# Reshaping a minibinder for endoribonuclease YbeY

The target is endoribonuclease YbeY from Cyanophyceae.

Target sequence: MTKQTLQVEAFVDGSALDRVTEETGIANEQYIMWFKTWLADLDPKISPIGAYEVSLRLTSDAEIQQLNSDFRQQEKPTDVLSFAALETEIPQLQNVYQQQPVYLGDIIVSIETASRQAVENRHSLERELAWLCAHGLLHLLGWDHPNEDRLTQMLDRQALLLNLIF

Starting binder sequence: MKEEFKKYYKKLLEIAEKEADKNVLLYSYIRAIKRYLKNSDKFSDEEFYYIVLSHTIKVALILKGKYKYSDNKSQ

Folding the sequences together gives this model.
Amino acid sequence: MTKQTLQVEAFVDGSALDRVTEETGIANEQYIMWFKTWLADLDPKISPIGAYEVSLRLTSDAEIQQLNSDFRQQEKPTDVLSFAALETEIPQLQNVYQQQPVYLGDIIVSIETASRQAVENRHSLERELAWLCAHGLLHLLGWDHPNEDRLTQMLDRQALLLNLIF
Amino acid sequence: MKEEFKKYYKKLLEIAEKEADKNVLLYSYIRAIKRYLKNSDKFSDEEFYYIVLSHTIKVALILKGKYKYSDNKSQ
């Protein structure tokens, strides 16, 4: 019998911004613990060894606008972009995933937009960033919101994820 | 056969590294490619071929601006 502790690596990159930790009050380790907590709860059954990787980039409106323009052909900043990397449908990689973590993808968050949204929504920047990171994680796991029922389901799940860390 | 795929994969890595400043999504694949090259002996020729194919497709989609994404529009 093999029992595996869930293994999560989160690669947090704030290098697009000069002083992101000082400006937000949030160290990289805090984002890492959020993703560990959330993936342990979600238990998505994608990795047979319970090992996941995720990348978080904390960035500016300018950079996320450029990414949005490059990949969506829109010239506006947005709050979060998610680029899923899942390839679970390739059976020839089954043994590889028995030995290696599954890479979930990249979550890109604009700190500037998050700051404005935190004020508008009357909560802390930390809570807004957690909301956006949780939303991005659900998208990497294949959640979407094409209609109001699916949006409600996703928002309900995001609320549960936030309760695990607040 | 694995050695030929490794030569190709190293070229893919070189391309990704050259373009990474313009395409930040490539950093995650650069990290993954380096790990699989280091660990290539752990995989069969067929497994390694599909690793290389998968990452070739992902890098190509990123470079062409055709990689699928989702966003969270503010309410």

Every structure and binding outcome here comes from computation, not measurement.

## 1. Leu25Lys + Lys73Leu

Problem: Leu25, in the binder's helix 2, rests against target Phe71, Phe83 and Asp106, while binder loop residue Lys73 grazes target Thr78 and Asp79. How does Leu25Lys + Lys73Leu affect complex formation?

Solution: Complex formation is predicted to be strongly disfavoured, so the starting design remains the running best. No reliable pose emerges. Burying a charge beside two aromatic rings is a plausible cost, though neither replacement is tested alone.

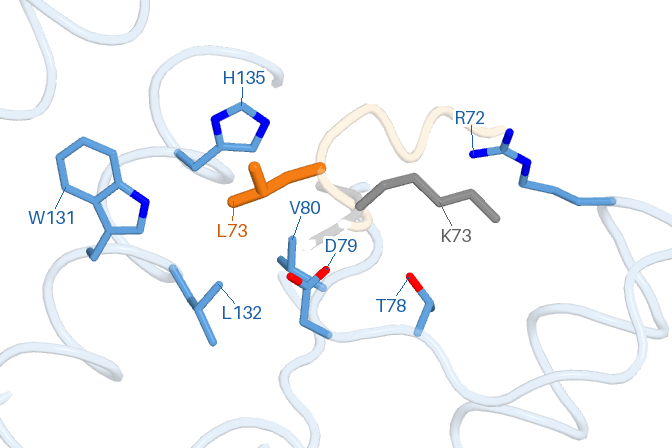
Lys73Leu near target Thr78, Asp79 and Val80, with the old side chain gray, the new one orange and target residues blue. Only one of the repeated predictions is pictured each time, with dashes for its possible hydrogen bonds; the text goes by what most predictions agree on, which may be fewer bonds.

## 2. Leu25Lys + Asp71Leu

Problem: Binder Leu25 sits against the target's two phenylalanines, and Asp71, in the binder's strand, forms a salt bridge with target Arg72. Does Leu25Lys + Asp71Leu gain affinity?

Solution: No, predicted affinity falls, and the variant is dropped. The binder again cannot be placed with confidence. Suspicion of Lys25 grows, but leucine's inability to form the salt bridge may also matter.

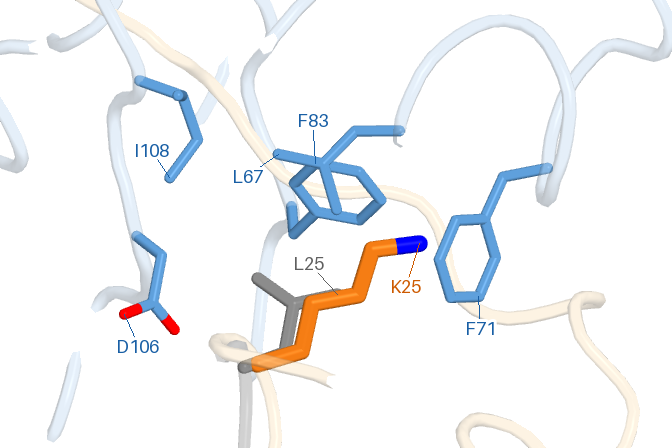
Leu25Lys, overlaid on the earlier pose, beside target Phe71, Phe83 and Asp106.

## 3. Gln75Asn

Problem: Gln75, the binder's last residue, has no lasting contact with the target. Does Gln75Asn raise, lower or preserve binding?

Solution: It roughly preserves predicted binding, and the running best stands. The shorter amide only brushes target His139, Asp144 and His145, probably too lightly to matter.

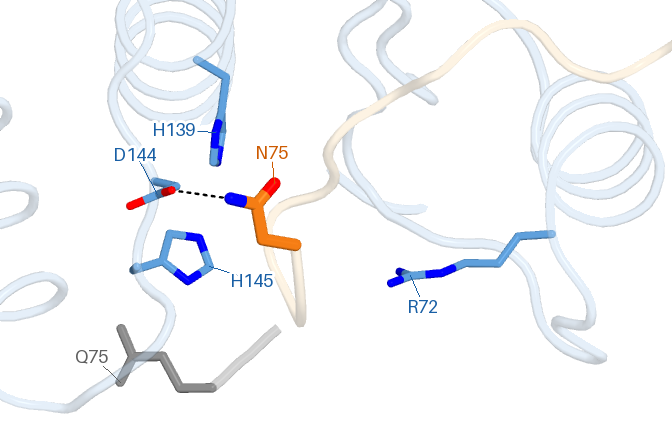
Gln75Asn near target His139, Asp144 and His145, with the old binder overlaid on the new pose.

## 4. Glu46Phe + Glu47Asp + Tyr67Phe

Problem: In binder helix 3, Glu46 skims target Gln92 and Glu47 leans on target Val96. Binder loop residue Tyr67 contacts target Phe71 and Phe83 and hydrogen-bonds to the Ala84 backbone. Would Glu46Phe + Glu47Asp + Tyr67Phe raise or lower binding?

Solution: It is expected to lower binding sharply and is discarded. With no dependable pose, contacts cannot show which replacement is responsible.

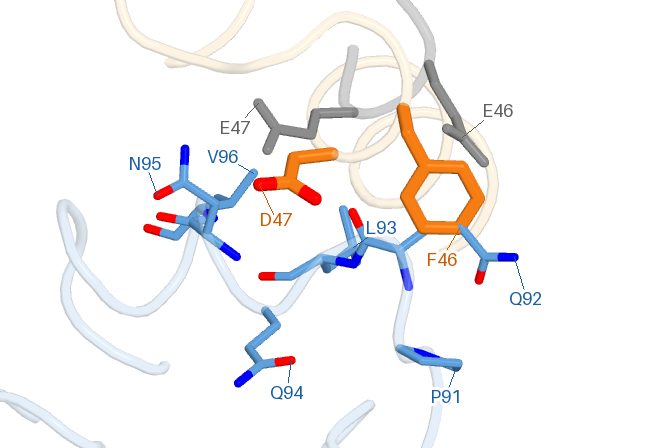
Glu46Phe and Glu47Asp, overlaid on the earlier pose, near target Gln92 and Val96.

## 5. Lys58Gln

Problem: Lys58, in binder helix 3, lies against target Glu87. Does Lys58Gln leave binding intact?

Solution: Yes, and predicted binding improves greatly, making this the running best. Gln58 hydrogen-bonds to target Thr88. Binder Tyr29 and Phe43 gain contacts with target Tyr103 and Gln99, although binder Arg35 and Ser54 lose hydrogen bonds. The lysine makes no salt bridge despite its acidic neighbour, so a neutral amide with a hydrogen-bond partner is probably cheaper to shield from water.

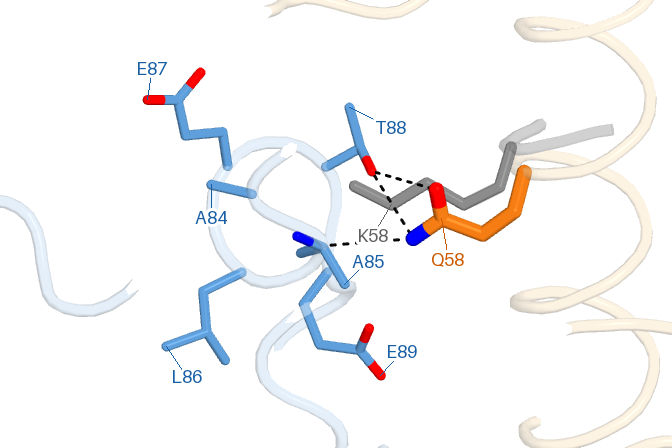
Lys58Gln beside target Glu87 and Thr88.

## 6. Glu47Asp + Ser70Tyr + Gln75Asn

Problem: Binder Glu47 touches target Val96, and binder Gln75 has no steady partner. Ser70, in the binder's strand, shares a backbone hydrogen bond with target Ser82 and touches His139. Does Glu47Asp + Ser70Tyr + Gln75Asn reduce affinity?

Solution: No, computed affinity rises, and all three replacements are kept. Tyr70 retains serine's contacts, hydrogen-bonds to target Glu87 and reaches Asp144. Asp47 stays on target Val96, and Asn75 grazes target Trp131. Tyrosine's longer reach is an appealing explanation, but this variant does not isolate it.

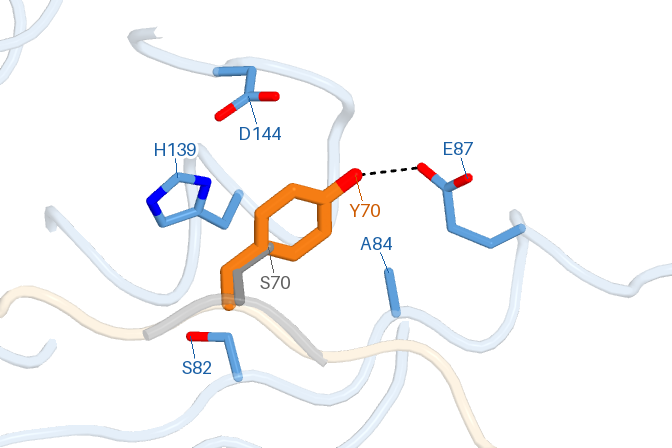
Ser70Tyr among target Ser82, Glu87, His139 and Asp144.

## 7. Tyr67Leu

Problem: Binder Tyr67 nestles against target Phe71 and Phe83. What does Tyr67Leu do to complex formation?

Solution: It is predicted to leave complex formation essentially unaffected, so tyrosine stays. Leucine reaches both rings, although two hydrogen bonds disappear elsewhere. Hydrophobic contact seems to matter more here than the hydroxyl or aromaticity.

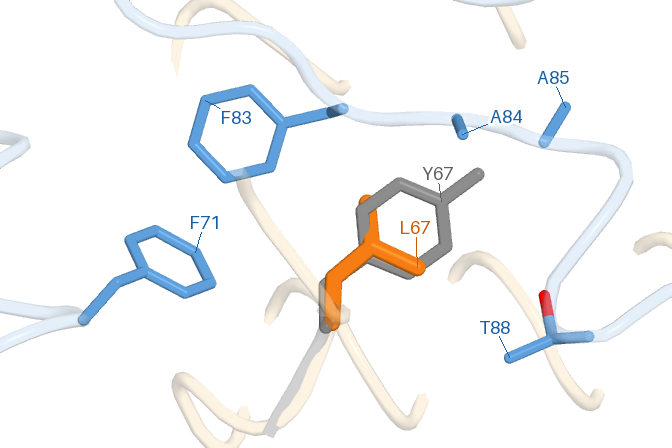
Tyr67Leu against target Phe71 and Phe83.

## 8. Asn75Gln

Problem: Binder Asn75 lightly touches target Trp131. Is Asn75Gln a gain-of-affinity replacement?

Solution: No, modelled affinity is about the same, and asparagine stays. The restored glutamine finds no stable contact. This suggests that the gain in variant 6 comes from position 47, position 70 or both.

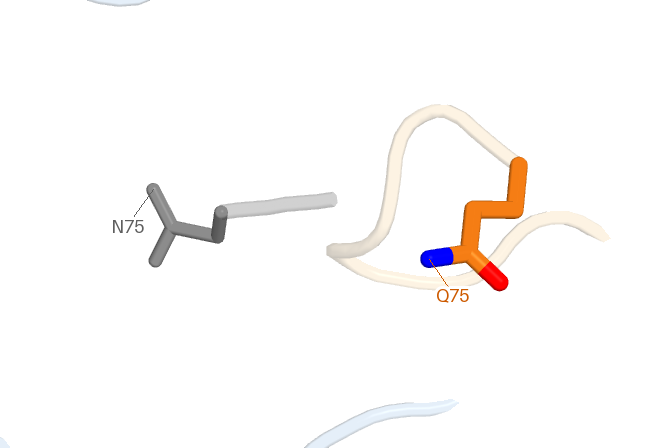
Asn75Gln, with the old binder overlaid on the new pose and no target residue close enough to draw.

## 9. Arg31Trp + Ser54Val + Leu61Ser

Problem: Arg31, in binder helix 2, contacts target Phe11 and hydrogen-bonds to Ser55. In binder helix 3, Ser54 meets target Ile90 and Leu93, and Leu61 meets target Thr88. Does Arg31Trp + Ser54Val + Leu61Ser raise, lower or preserve binding?

Solution: It lowers predicted binding severely and is set aside. No trustworthy pose remains. Tryptophan's bulk, valine's branching within a helix and the loss of leucine's nonpolar surface could each contribute.

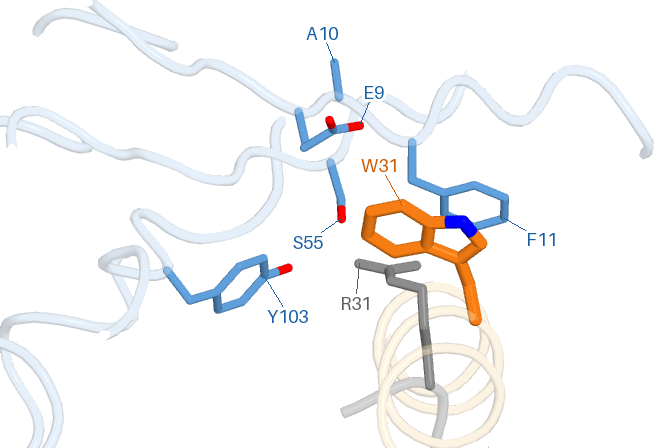
Arg31Trp near target Phe11 and Ser55.

## 10. Leu25Ile + Tyr50Phe + Ile62Lys

Problem: Binder Leu25 contacts target Phe71, Phe83 and Asp106. In binder helix 3, Tyr50 lies on target Ile90 and Gln92, while Ile62 skims target Phe71. Relative to the running best, would Leu25Ile + Tyr50Phe + Ile62Lys raise or lower binding?

Solution: Lower it, according to the prediction, so none is kept. Ile25 holds both target rings but loses Asp106, while Phe50 and Lys62 keep their predecessors' contacts. A poorer fit at 25 or a new charge near target Phe71 may be responsible.

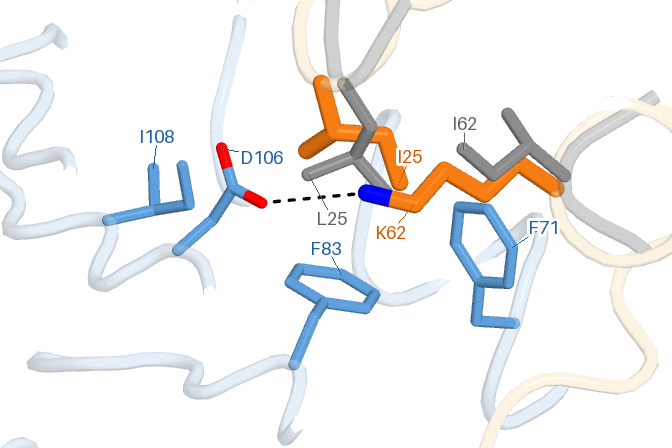
Leu25Ile and Ile62Lys with target Phe71, Phe83 and Asp106.

## 11. Ile51Trp

Problem: Ile51, in binder helix 3, presses against target Val96. Does Ile51Trp leave binding intact?

Solution: No, it impairs predicted binding, and isoleucine stays. Tryptophan reaches target Tyr97 as well as Val96, but binder Ser54 loses target Leu93 and binder Gln58 loses a hydrogen bond to the target's Ala85 backbone. The large ring probably nudges the helix out of position.

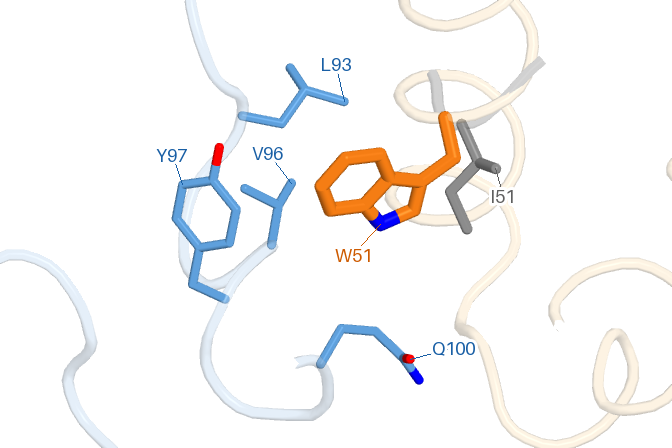
Ile51Trp beside target Leu93, Val96 and Tyr97.

## 12. Lys73Asn

Problem: Binder Lys73 sits near another positive charge, target Lys76. Does Lys73Asn reduce affinity?

Solution: No, computed affinity hardly moves, and the running best is unchanged. Asn73 just brushes target Thr78. Any repulsion between the lysines is presumably weak, perhaps screened by water.

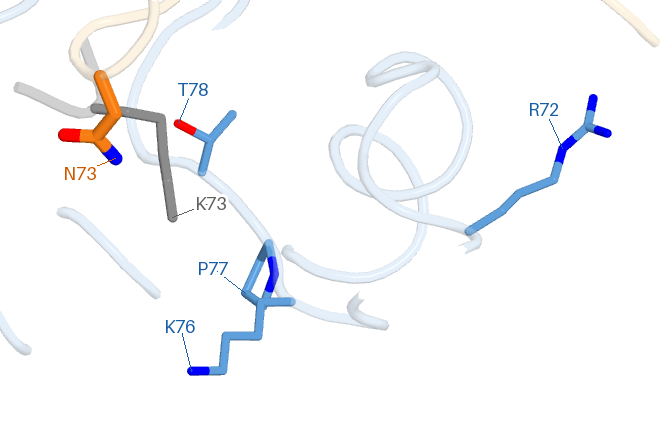
Lys73Asn near target Lys76 and Thr78.

## 13. Leu25Ser + Leu61Tyr

Problem: Binder Leu25 lies against target Phe71, Phe83 and Asp106, and binder Leu61 against target Thr88. How does Leu25Ser + Leu61Tyr affect complex formation?

Solution: Complex formation is predicted to be heavily disfavoured, and the variant is dropped. Ser25 loses target Phe71 and only grazes Phe83, Asp106 and Ile108. Tyr61 still meets target Thr88, but binder Tyr69 and Tyr70 lose interactions. Serine probably leaves a hydrophobic gap, though the larger residue at 61 may contribute.

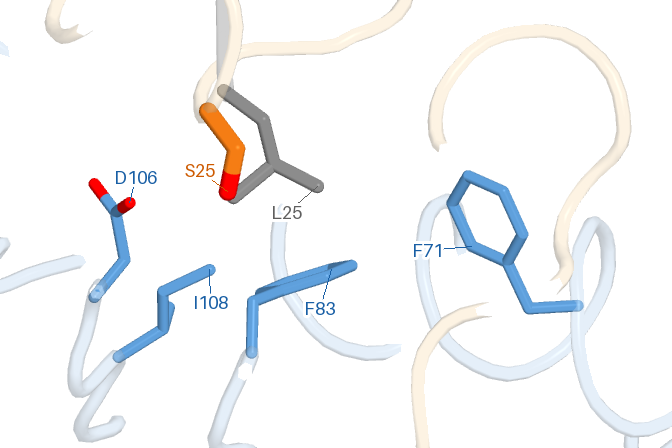
Leu25Ser facing target Phe71, Phe83, Asp106 and Ile108.

## 14. Tyr67Phe + Lys73Arg

Problem: Binder Tyr67 touches target Phe71 and Phe83, and binder Lys73 lies near target Lys76. Does Tyr67Phe + Lys73Arg gain affinity?

Solution: Yes, predicted affinity improves, and this becomes the running best. Phe67 keeps both rings and adds target Ala84, Ala85 and Thr88, while Arg73 skims target Thr78. Losing the hydroxyl may let the ring settle more snugly, although neither replacement is isolated. Phe67 and Asp47 both appear in variant 4, so that loss may reflect Glu46Phe or the earlier sequence context.

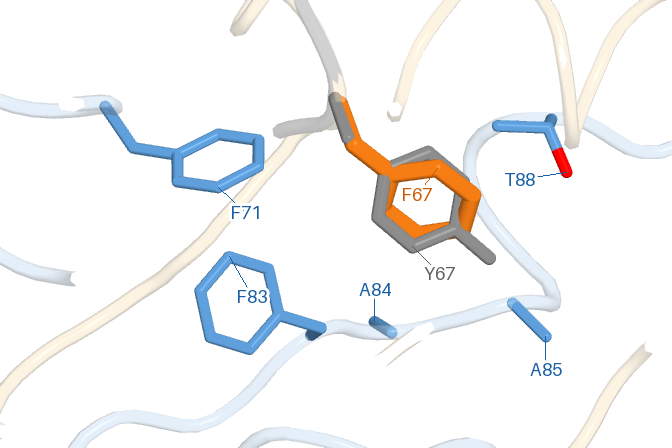
Tyr67Phe among target Phe71, Phe83, Ala84, Ala85 and Thr88.

## 15. Ser54Lys + Gly65Leu

Problem: Binder Ser54 tucks against target Ile90 and Leu93, and binder loop residue Gly65 grazes target Asp70 and Phe71. Does Ser54Lys + Gly65Leu raise, lower or preserve binding?

Solution: It lowers modelled binding steeply and is not kept. Lys54 adds a salt bridge to target Glu89 and a hydrogen bond to Tyr97, while Leu65 gains nothing. However, binder Leu61 and Phe67 both lose target Thr88. The long lysine may wedge the helix away, or the loop may need glycine's flexibility.

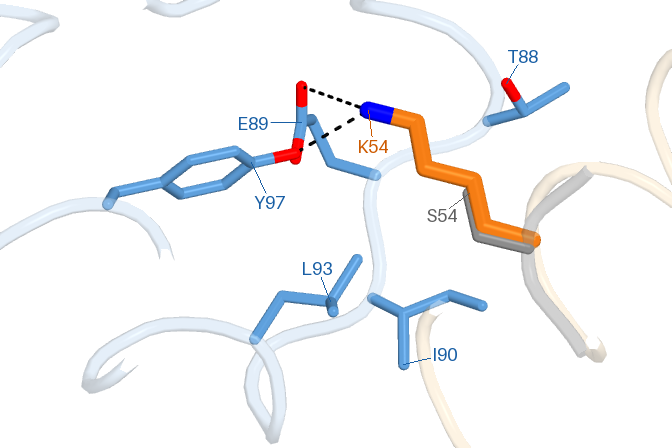
Ser54Lys near target Glu89, Ile90, Leu93 and Tyr97.

## What the predictions favour

The overall best is variant 14, predicted to bind far better than the start. It carries Glu47Asp + Lys58Gln + Tyr67Phe + Ser70Tyr + Lys73Arg + Gln75Asn.

Final binder sequence: MKEEFKKYYKKLLEIAEKEADKNVLLYSYIRAIKRYLKNSDKFSDEDFYYIVLSHTIQVALILKGKFKYYDNRSN

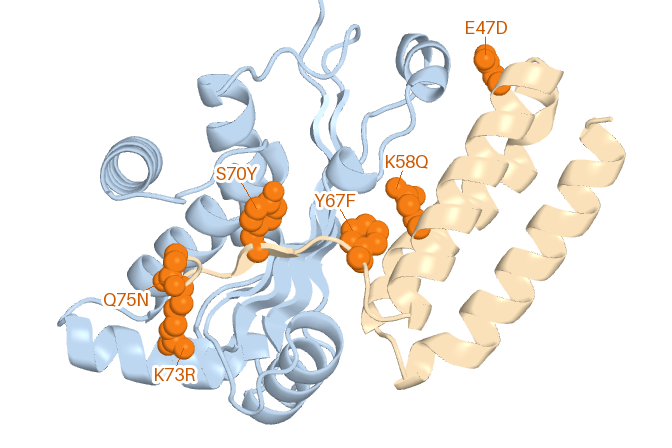
The final complex, with the target pale blue, the binder pale orange and side chains that differ from the start as orange spheres.

The predictions favour covering target Phe71 and Phe83 with hydrophobic side chains: leucine at binder position 25 and phenylalanine at 67. The clearest single preference is glutamine at binder 58, hydrogen-bonding to target Thr88. In the binder's strand, the best design has Tyr70 pairing with target Ser82 and reaching Glu87, and Asp71 countering target Arg72. Binder Ser28, Arg35, Tyr69 and Asn72 add polar interactions, though none is varied.

Binder positions 73 and 75 tolerate the polar replacements tried alone. The predictions argue against tryptophan at 51 and, less certainly because the replacements come in combinations, against charged or small polar residues at 25, larger residues at 54, and giving up Arg31 or Leu61. Along helix 3, they favour side chains that fit without displacing their neighbours' contacts.